Nanobody design against Mucorales Sin3a

The target was the paired amphipathic helix protein Sin3a from Mucorales, possibly a single domain of it. The binder was a nanobody (VHH) of 121 residues, numbered sequentially along the chain and not by an antibody scheme.

Target sequence: MDITEEHTKVIKQKDALTFLDDVRSEFPDDNNKVYQEFIAIMVDFRTKEIGTKQVLERTMQLFMGHHSLIQNFLQFLPPGHVLQKPKDLHDSTCIEITTPSGDLIIVDSTRGIVE

Starting nanobody: QVQLVESGGGLVQPGGSLRLSCAASGISIGGRMVGWYRQAPGKQRELVARSKSDGKTRYADSVKGRFTISRDNDKSTVYLQMNSLKPEDTAVYYCNILERKSGTNIMTASWGQGTQVTVSS

The two are predicted to dock like this:
């Protein structure tokens, strides 16, 4: 019954299999193109061809405009990554990710949508 | 090359004030988000204040009402006025500027090297 880190529990986590189903469901008419690219990104990470920063960049671009996918994917980041203010996305288009090395990556969840 | 240089840190007594400056070179800060972060020993870097190009600002709850972020786009300089300083404000303060990677929804930060602020009696 420990833990007072209220800001770290804002986003529910989903298991990996459910997330893969969500990706397929979000892009039903693209002949699995997005799903296959996501798998390719994960394979490149597993084989150490790319690091976490490149995974984030490619995945956030791949899911551009799909806010729930982006939020759910960010829950799978390795330990030491800190997300800030994800509940503010409706008024703020940005999610802040601080990596264990101290790098800051900002994701604009609405970029590339007609607005 | 983008370079950010913070200055204005130092040792100050509780209740005192400091004004931090962050001079940016190699980039205009107009139209970009800029911010101040801090990192205390043994803690993660945290947002202190952020200024958007549209004039909107955001502050951490712990500094709201005491700190004010401002900018001078003509001088490519960002400021943090810190009033009513407390021992818990002791940290290295970093400024940053966010750049959007063209054609993407990703912004990445350029950081300064930081300036130490120590609040001690």
């Amino acid at each position: 019954m420990d833990i007072t880190e209220e800001h770290t529990k804002v986003i529910k986590q989903k298991d990996a299999l459910t997330f893969l189903d969500d990706v397929r469901s979000e892009f039903p008419d693209d002949n699995n193109k997005v799903y296959q690219e996501f798998i390719a990104i994960m394979v490149d990470f597993r084989t150490k061809e790319i690091g976490t920063k490149q995974v984030l960049e490619r995945t956030m671009q791949l899911f551009m405009g799909h806010h729930s996918l982006i939020q759910n994917f960010l829950q799978f980041l390795p330990p030491g990554h800190v997300l800030q203010k994800p509940k503010d996305l409706h008024d703020s288009t940005c999610i802040e990710i601080t990596t264990p090395s101290g790098d800051l990556i900002i994701v604009d969840s609405t970029r590339g949508i007609v607005e | 090359q983008v370079q950010l240089v913070e200055s204005g840190g130092g040792l100050v007594q509780p209740g005192g004030s400091l004004r931090l400056s962050c001079a940016a070179s190699g980039i205009s800060i107009g139209g970009r988000m800029v911010g101040w972060y801090r990192q205390a020993p043994g803690k993660q870097r945290e947002l202190v204040a952020r200024s958007k190009s549209d004039g909107k600002t955001r502050y951490a709850d712990s500094v709201k009402g005491r700190f004010t972020i401002s900018r001078d786009n003509d001088k490519s300089t960002v400021y943090l006025q810190m009033n009513s300083l407390k021992p818990e404000d002791t940290a290295v303060y970093y400024c940053n500027i966010l750049e959007r990677k063209s054609g993407t929804n990703i912004m990445t930060a350029s950081w300064g090297q930081g300036t130490q602020v120590t609040v001690s009696s």

The site on the target combined helical residues (Lys53, Leu56, Glu57, Met60, Gln61, Ile70), strand residues (Cys94, Glu96, Gly102, Leu104 to Asp108) and loop residues (Met64, Pro86, Asp88, Leu89, Ser109, Arg111). All structures and binding effects described here were computed, and none was measured. Each mutant was built on and compared with the parent sequence, meaning the best design up to that point. The starting nanobody could not be placed reliably on the target.

The mutation Asn105→Gly, in the binder's CDR3, seemed to hurt predicted binding. Glycine removes the side chain and loosens the backbone, but neither version had a dependable pose, so contacts offered no explanation.

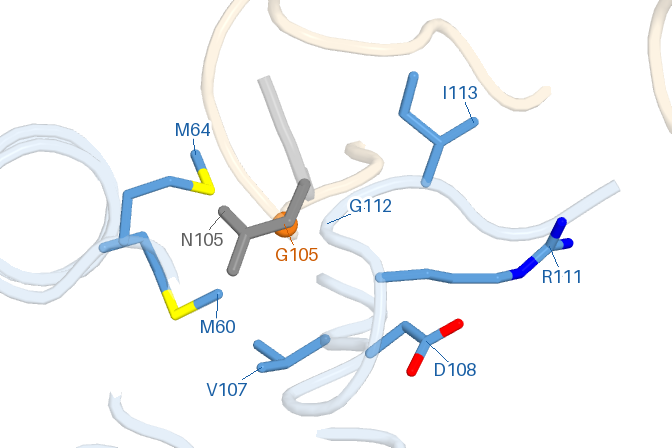
Asn105→Gly near target Met60, Val107 and Asp108, with the old side chain gray, the new one orange and target residues blue, as in all close-ups. Throughout, dashed lines are the polar contacts of just the one model drawn; the text goes by what most predictions agree on, which may be fewer bonds.

Modeling suggested that, upon the CDR3 mutations Arg100→Asp, Lys101→Tyr and Asn105→Leu, the binder lost affinity. The loop became less positive and more hydrophobic, but its placement remained uncertain and no single mutation could be blamed.

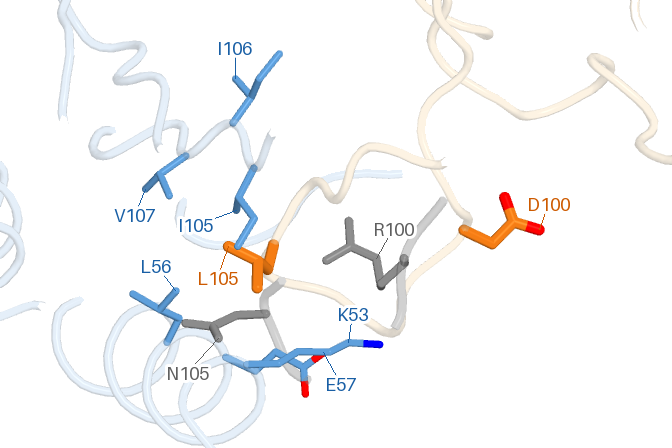
Asn105→Leu and Arg100→Asp with target Lys53, Leu56 and Glu57, the old binder overlaid on the new pose.

Relative to the parent sequence, Arg50→Lys in CDR2 made the nanobody a poorer predicted binder. Lysine keeps the charge but offers fewer hydrogen-bonding options than arginine. Without a reliable pose, the cause stayed open.

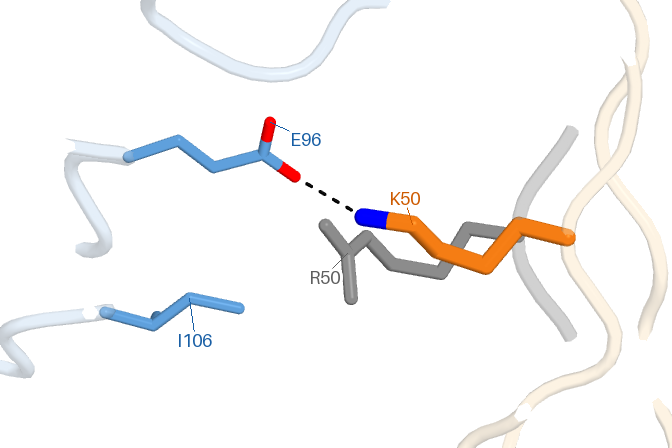
Arg50→Lys with target Glu96 and Ile106.

For Arg100→Lys, Gly103→Glu and Ala109→Leu together, predicted affinity declined from that of the parent sequence. These added an acid and some bulk to CDR3, and again there was no trustworthy interface to interpret. The starting sequence remained the parent.

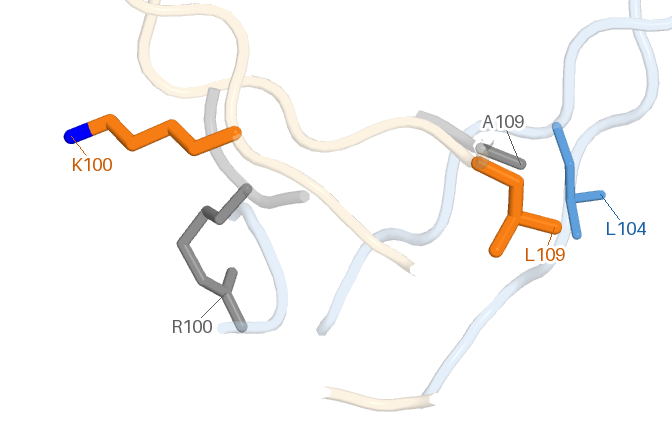
Arg100→Lys and Ala109→Leu with target Leu104, the old binder overlaid on the new pose.

The mutant combining Met33→Trp in CDR1, Arg58→Ser in CDR2 and Asn105→Pro in CDR3 performed far better in modeling than the parent sequence, and replaced it. A defined pose now appeared. The binder's Pro105 lay against target Met60 and Val107 and formed a main-chain hydrogen bond with target Asp108. The binder's Ser58 touched and hydrogen-bonded to target Asp88, while its Trp33 had no consistent partner. Proline may have stiffened CDR3 while supplying a compact nonpolar surface, but the three mutations were not tested separately.

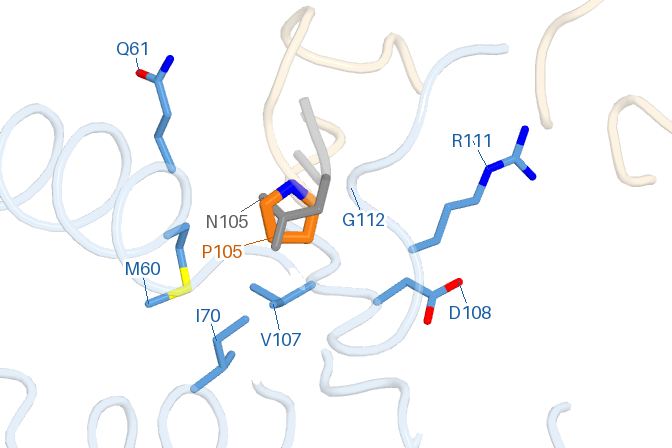
Asn105→Pro with target Met60, Val107 and Asp108.

Arg50→Lys and Ser58→Lys in CDR2, with Ile106→Met in CDR3, seemed to hurt predicted binding severely. In the parent, Arg50 had formed salt bridges with target Asp88 and Glu96, and Ser58 had also bonded to that aspartate. The binder's Ile106 had rested against target Leu56, Glu57 and Met60. With all three changed, the pose was no longer reliable, even though CDR2 carried more positive charge toward an acidic patch.

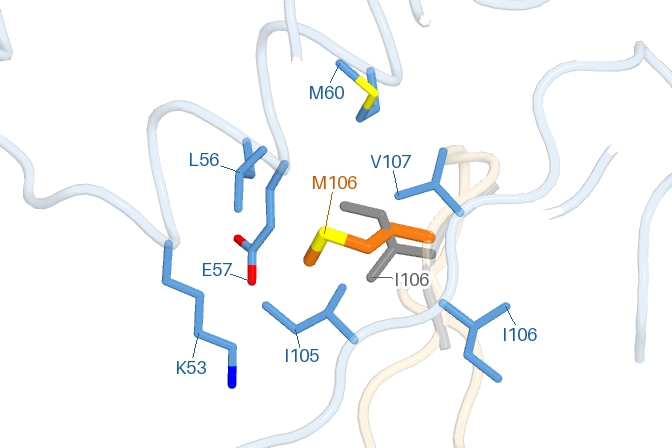
Binder Ile106→Met with target Leu56, Glu57 and Met60.

Modeling suggested that Ile106→Val alone cost the binder affinity. Valine still met target Glu57 and Met60 but no longer reached Leu56. It is only one carbon smaller than isoleucine, so the extra reach into this hydrophobic patch on the helix probably mattered.

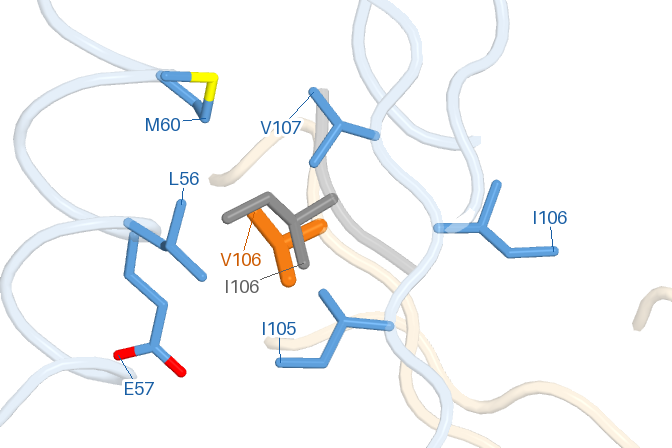
Binder Ile106→Val with target Leu56, Glu57 and Met60.

The CDR3 mutations Lys101→Gln, Gly103→Thr and Pro105→Asp made the nanobody a far poorer predicted binder than the parent sequence. Lys101 had formed a salt bridge with target Glu57, whereas the neutral glutamine hydrogen-bonded to target Lys53. Threonine lost the faint contact that Gly103 had made with target Gln61 and Met64. Asp105 kept the backbone bond to target Asp108 but gave up proline's contacts with Met60 and Val107, and it put one acid beside another. Any of these changes could have contributed.

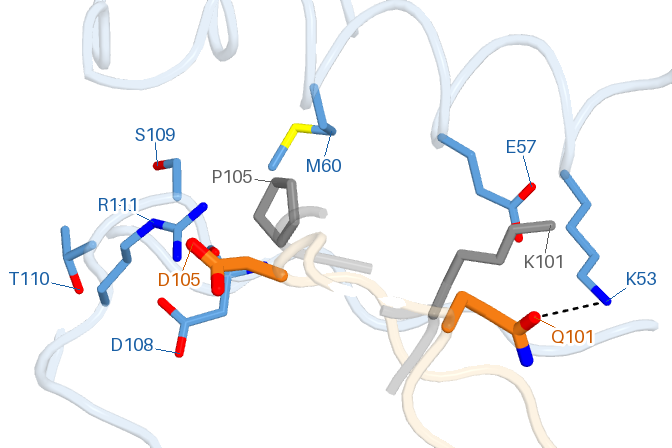
Pro105→Asp and Lys101→Gln with target Lys53, Glu57, Met60 and Asp108.

With Arg50→Thr, predicted affinity fell below that of the parent sequence. The short, neutral threonine only grazed target Leu89, and the salt bridges to target Asp88 and Glu96 were gone. This CDR2 position appeared to need both length and positive charge.

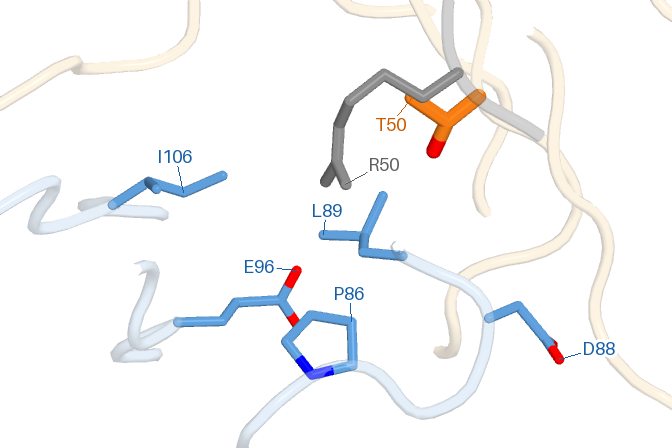
Arg50→Thr with target Asp88, Leu89 and Glu96.

The mutant carrying Tyr59→Asn in CDR2 with Arg100→Met and Ile106→Trp in CDR3 performed far worse in modeling than the parent sequence. Tyr59 had only brushed target Asp88. Arg100 had lain against target Arg111, a pairing of like charges that methionine would remove, yet the mutant had no dependable pose. Tryptophan may have been too large for the space isoleucine filled beside target Leu56 and Met60, though it was not tested alone.

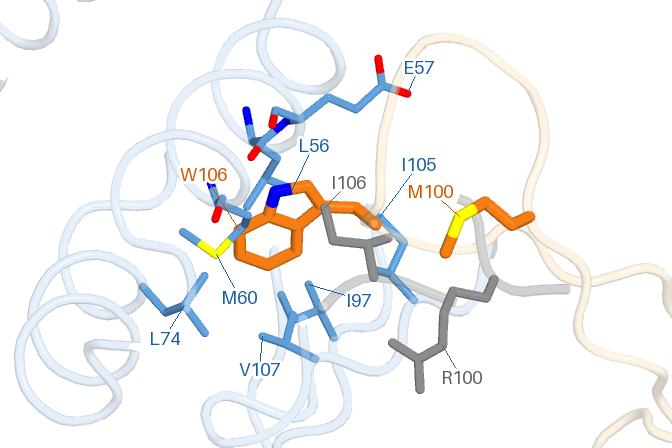
Binder Ile106→Trp and Arg100→Met with target Leu56, Glu57 and Met60, the mutant overlaid on the earlier design's pose.

Lys52→Met in CDR2 seemed to help predicted binding, and this mutant became the parent sequence. Lysine had made only marginal contact with target Leu89. Methionine settled against it, and the binder's Arg50 gained contact with the same leucine. A flexible side chain of similar length without the charge plausibly suited this nonpolar neighbor better.

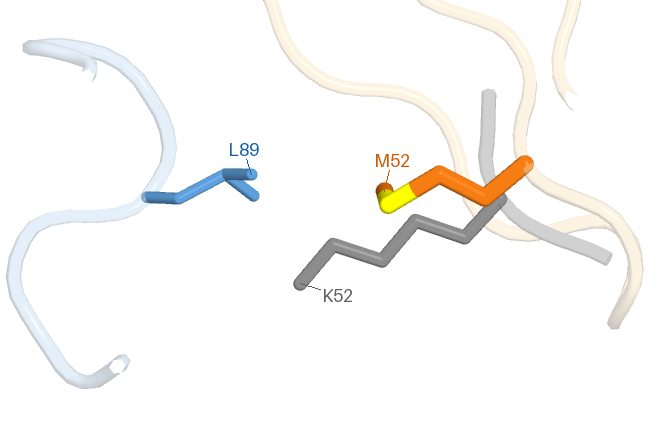
Lys52→Met with target Leu89.

Modeling suggested that, upon Met52→Tyr in CDR2 with Thr104→Trp and Met107→Glu in CDR3, the binder lost a great deal of affinity. In the parent, Met52 had touched target Leu89 and Thr104 had touched target Gln61. Met107 had lain against the target's Ile106 and shared a backbone hydrogen bond with it. The mutant could not be placed with confidence. Crowding by the aromatic rings and a charge on the hydrophobic strand were both possible causes.

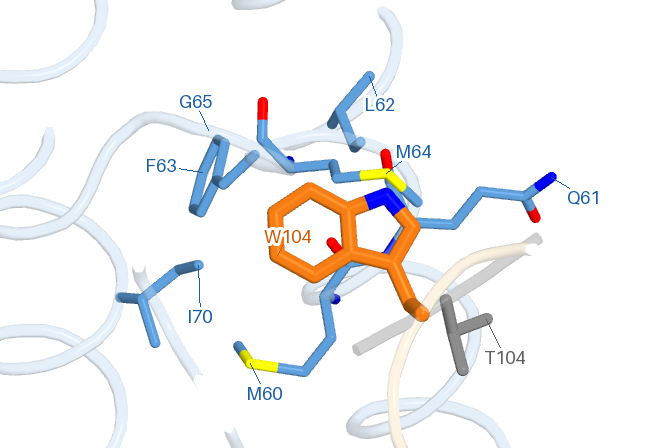
Thr104→Trp with target Met60, Gln61 and Met64, the mutant overlaid on the earlier design's pose.

Ile106→Val, now in the Met52 background, made the nanobody a poorer predicted binder than the parent sequence. As before, valine kept target Glu57 and Met60 and lost Leu56. A new contact between the binder's Thr108 and target Ile105 evidently did not compensate.

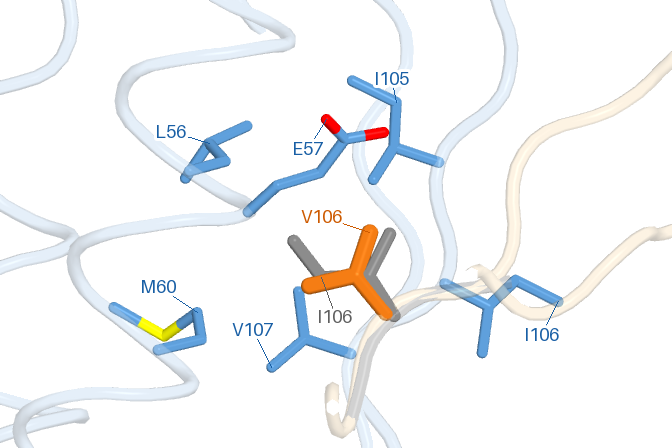
Binder Ile106→Val with target Leu56, Met60 and Val107.

For Arg50→Leu, predicted affinity showed a steep decline from the parent sequence. Leucine found no stable partner, so arginine's salt bridges to target Asp88 and Glu96 and its contact with Leu89 disappeared. Nearby, the binder's Trp33 and Met52 lost target Leu89 and its Leu47 lost target Asp88, although Trp33 picked up target Cys94. Arginine therefore seemed to hold this whole side of the interface in place.

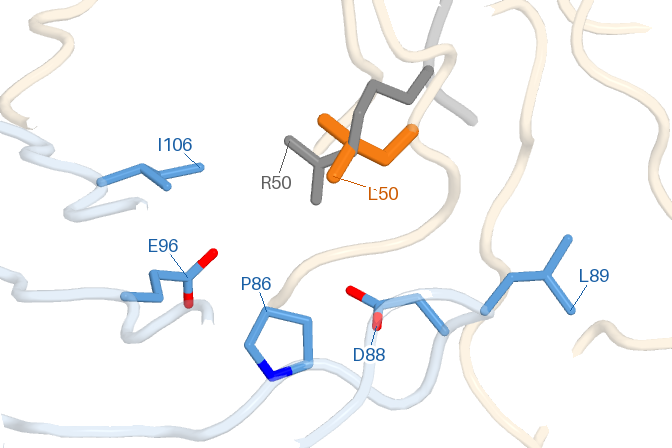
Arg50→Leu with target Asp88, Leu89 and Glu96.

The mutant with Met52→Thr, Pro105→Asn and Ile106→Val performed worse in modeling than the parent sequence. Threonine did not maintain methionine's contact with target Leu89. Asn105 kept the main-chain bond to target Asp108, but traded proline's nonpolar contacts for hydrogen bonds to the backbone of target Met60 and Asp108 and a contact with Met64. Val106 only skimmed the helix and strand. The binder's Leu47 and Arg50 also lost contact with target Asp88 and Leu89, respectively. Since the valine had been unfavorable on its own, the effect of the other two mutations was unclear.

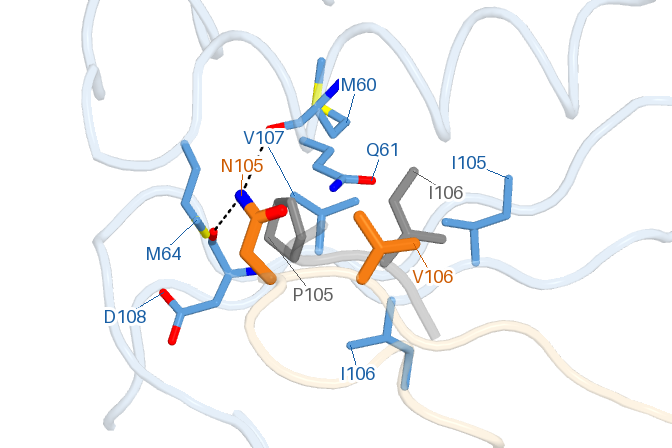
Binder Pro105→Asn and Ile106→Val with target Met60, Met64, Val107 and Asp108.

Lys101→Asn, Thr104→Val and Pro105→Ala, all in CDR3, seemed to hurt predicted binding greatly. Asparagine reduced the salt bridge with target Glu57 to a hydrogen bond. Valine kept threonine's contact with target Gln61 and added Met60. Alanine touched target Asp108 and retained the backbone bond, but lost Met60 and Val107. Elsewhere, the binder's Thr108 gained target Lys53 and Ile105, while its Arg50 lost Leu89. Like the earlier mutant that replaced both Lys101 and Pro105, this one suggested that at least one of them was important.

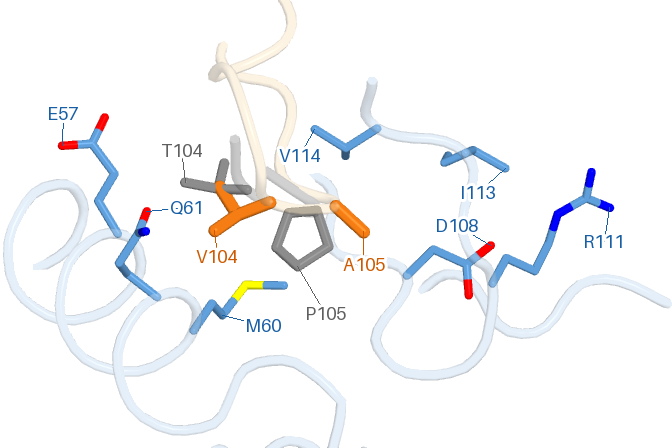
Pro105→Ala and Thr104→Val with target Met60, Gln61 and Asp108.

Modeling suggested that, upon Thr108→Tyr in CDR3, the binder gained affinity, and the mutation was kept. Threonine had made only slight contact with target Leu104 and Ile105. Tyrosine lay against target Lys53, Glu57 and Ile105 and hydrogen-bonded to Glu57. Its ring apparently spanned helix and strand, covering nonpolar surface while giving the glutamate a polar partner.

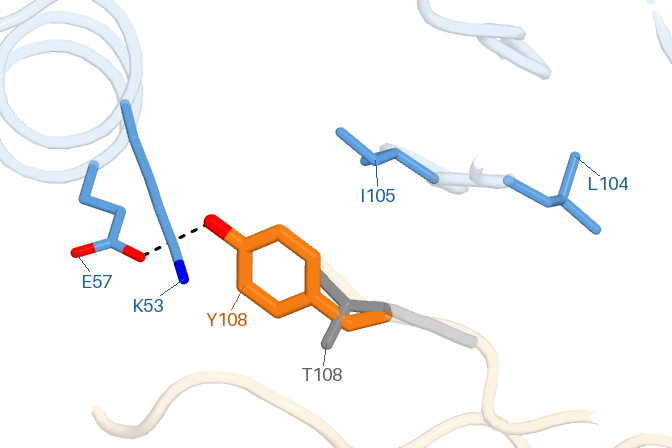
Thr108→Tyr with target Lys53, Glu57, Leu104 and Ile105.

The best design overall carried Met33→Trp, Lys52→Met, Arg58→Ser, Asn105→Pro and Thr108→Tyr. It had a confidently modeled interface and was predicted to bind far better than the starting nanobody.

Final sequence: QVQLVESGGGLVQPGGSLRLSCAASGISIGGRWVGWYRQAPGKQRELVARSMSDGKTSYADSVKGRFTISRDNDKSTVYLQMNSLKPEDTAVYYCNILERKSGTPIMYASWGQGTQVTVSS

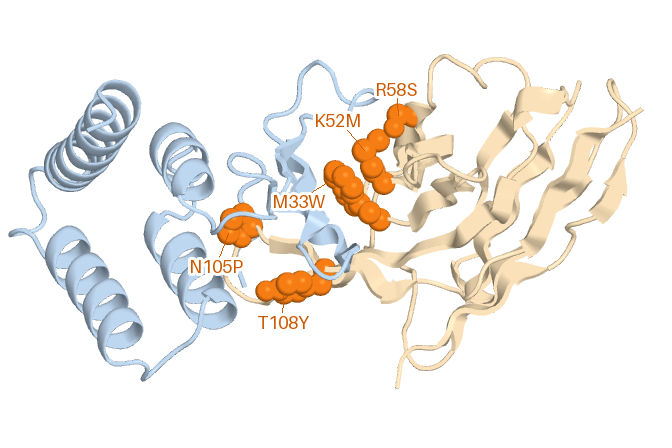
The final complex, with the target pale blue, the binder pale orange and side chains that differ from the start as orange spheres.

Taken together, the predictions favored a CDR3 that followed the target's strand while reaching across to its helix. The binder's Pro105, Met107 and Ala109 made backbone hydrogen bonds with target Asp108, Ile106 and Leu104, respectively. The target's Leu104 and Ile106 were further covered by nonpolar parts of the binder's Trp33, Tyr37, Leu98 and Trp111, and Tyr37 also hydrogen-bonded to target Glu96. On the helix side, single mutations supported isoleucine at binder position 106, long enough to reach target Leu56, and tyrosine at 108, able to bond to target Glu57. Proline at 105, beside target Met60 and Val107, and lysine at 101, opposite Glu57, were supported only by combined mutants.

In CDR2, the predictions favored arginine at 50 to bridge target Asp88 and Glu96, and a flexible nonpolar residue such as methionine at 52 against target Leu89. Serine at 58 supplied a small polar partner for Asp88, though its effect was never isolated. The changes to avoid were replacing the binder's Arg50 and shortening its Ile106. With less certainty, the predictions also argued against removing Lys101 and Pro105 together, and against bulky aromatics at binder positions 52, 104 and 106.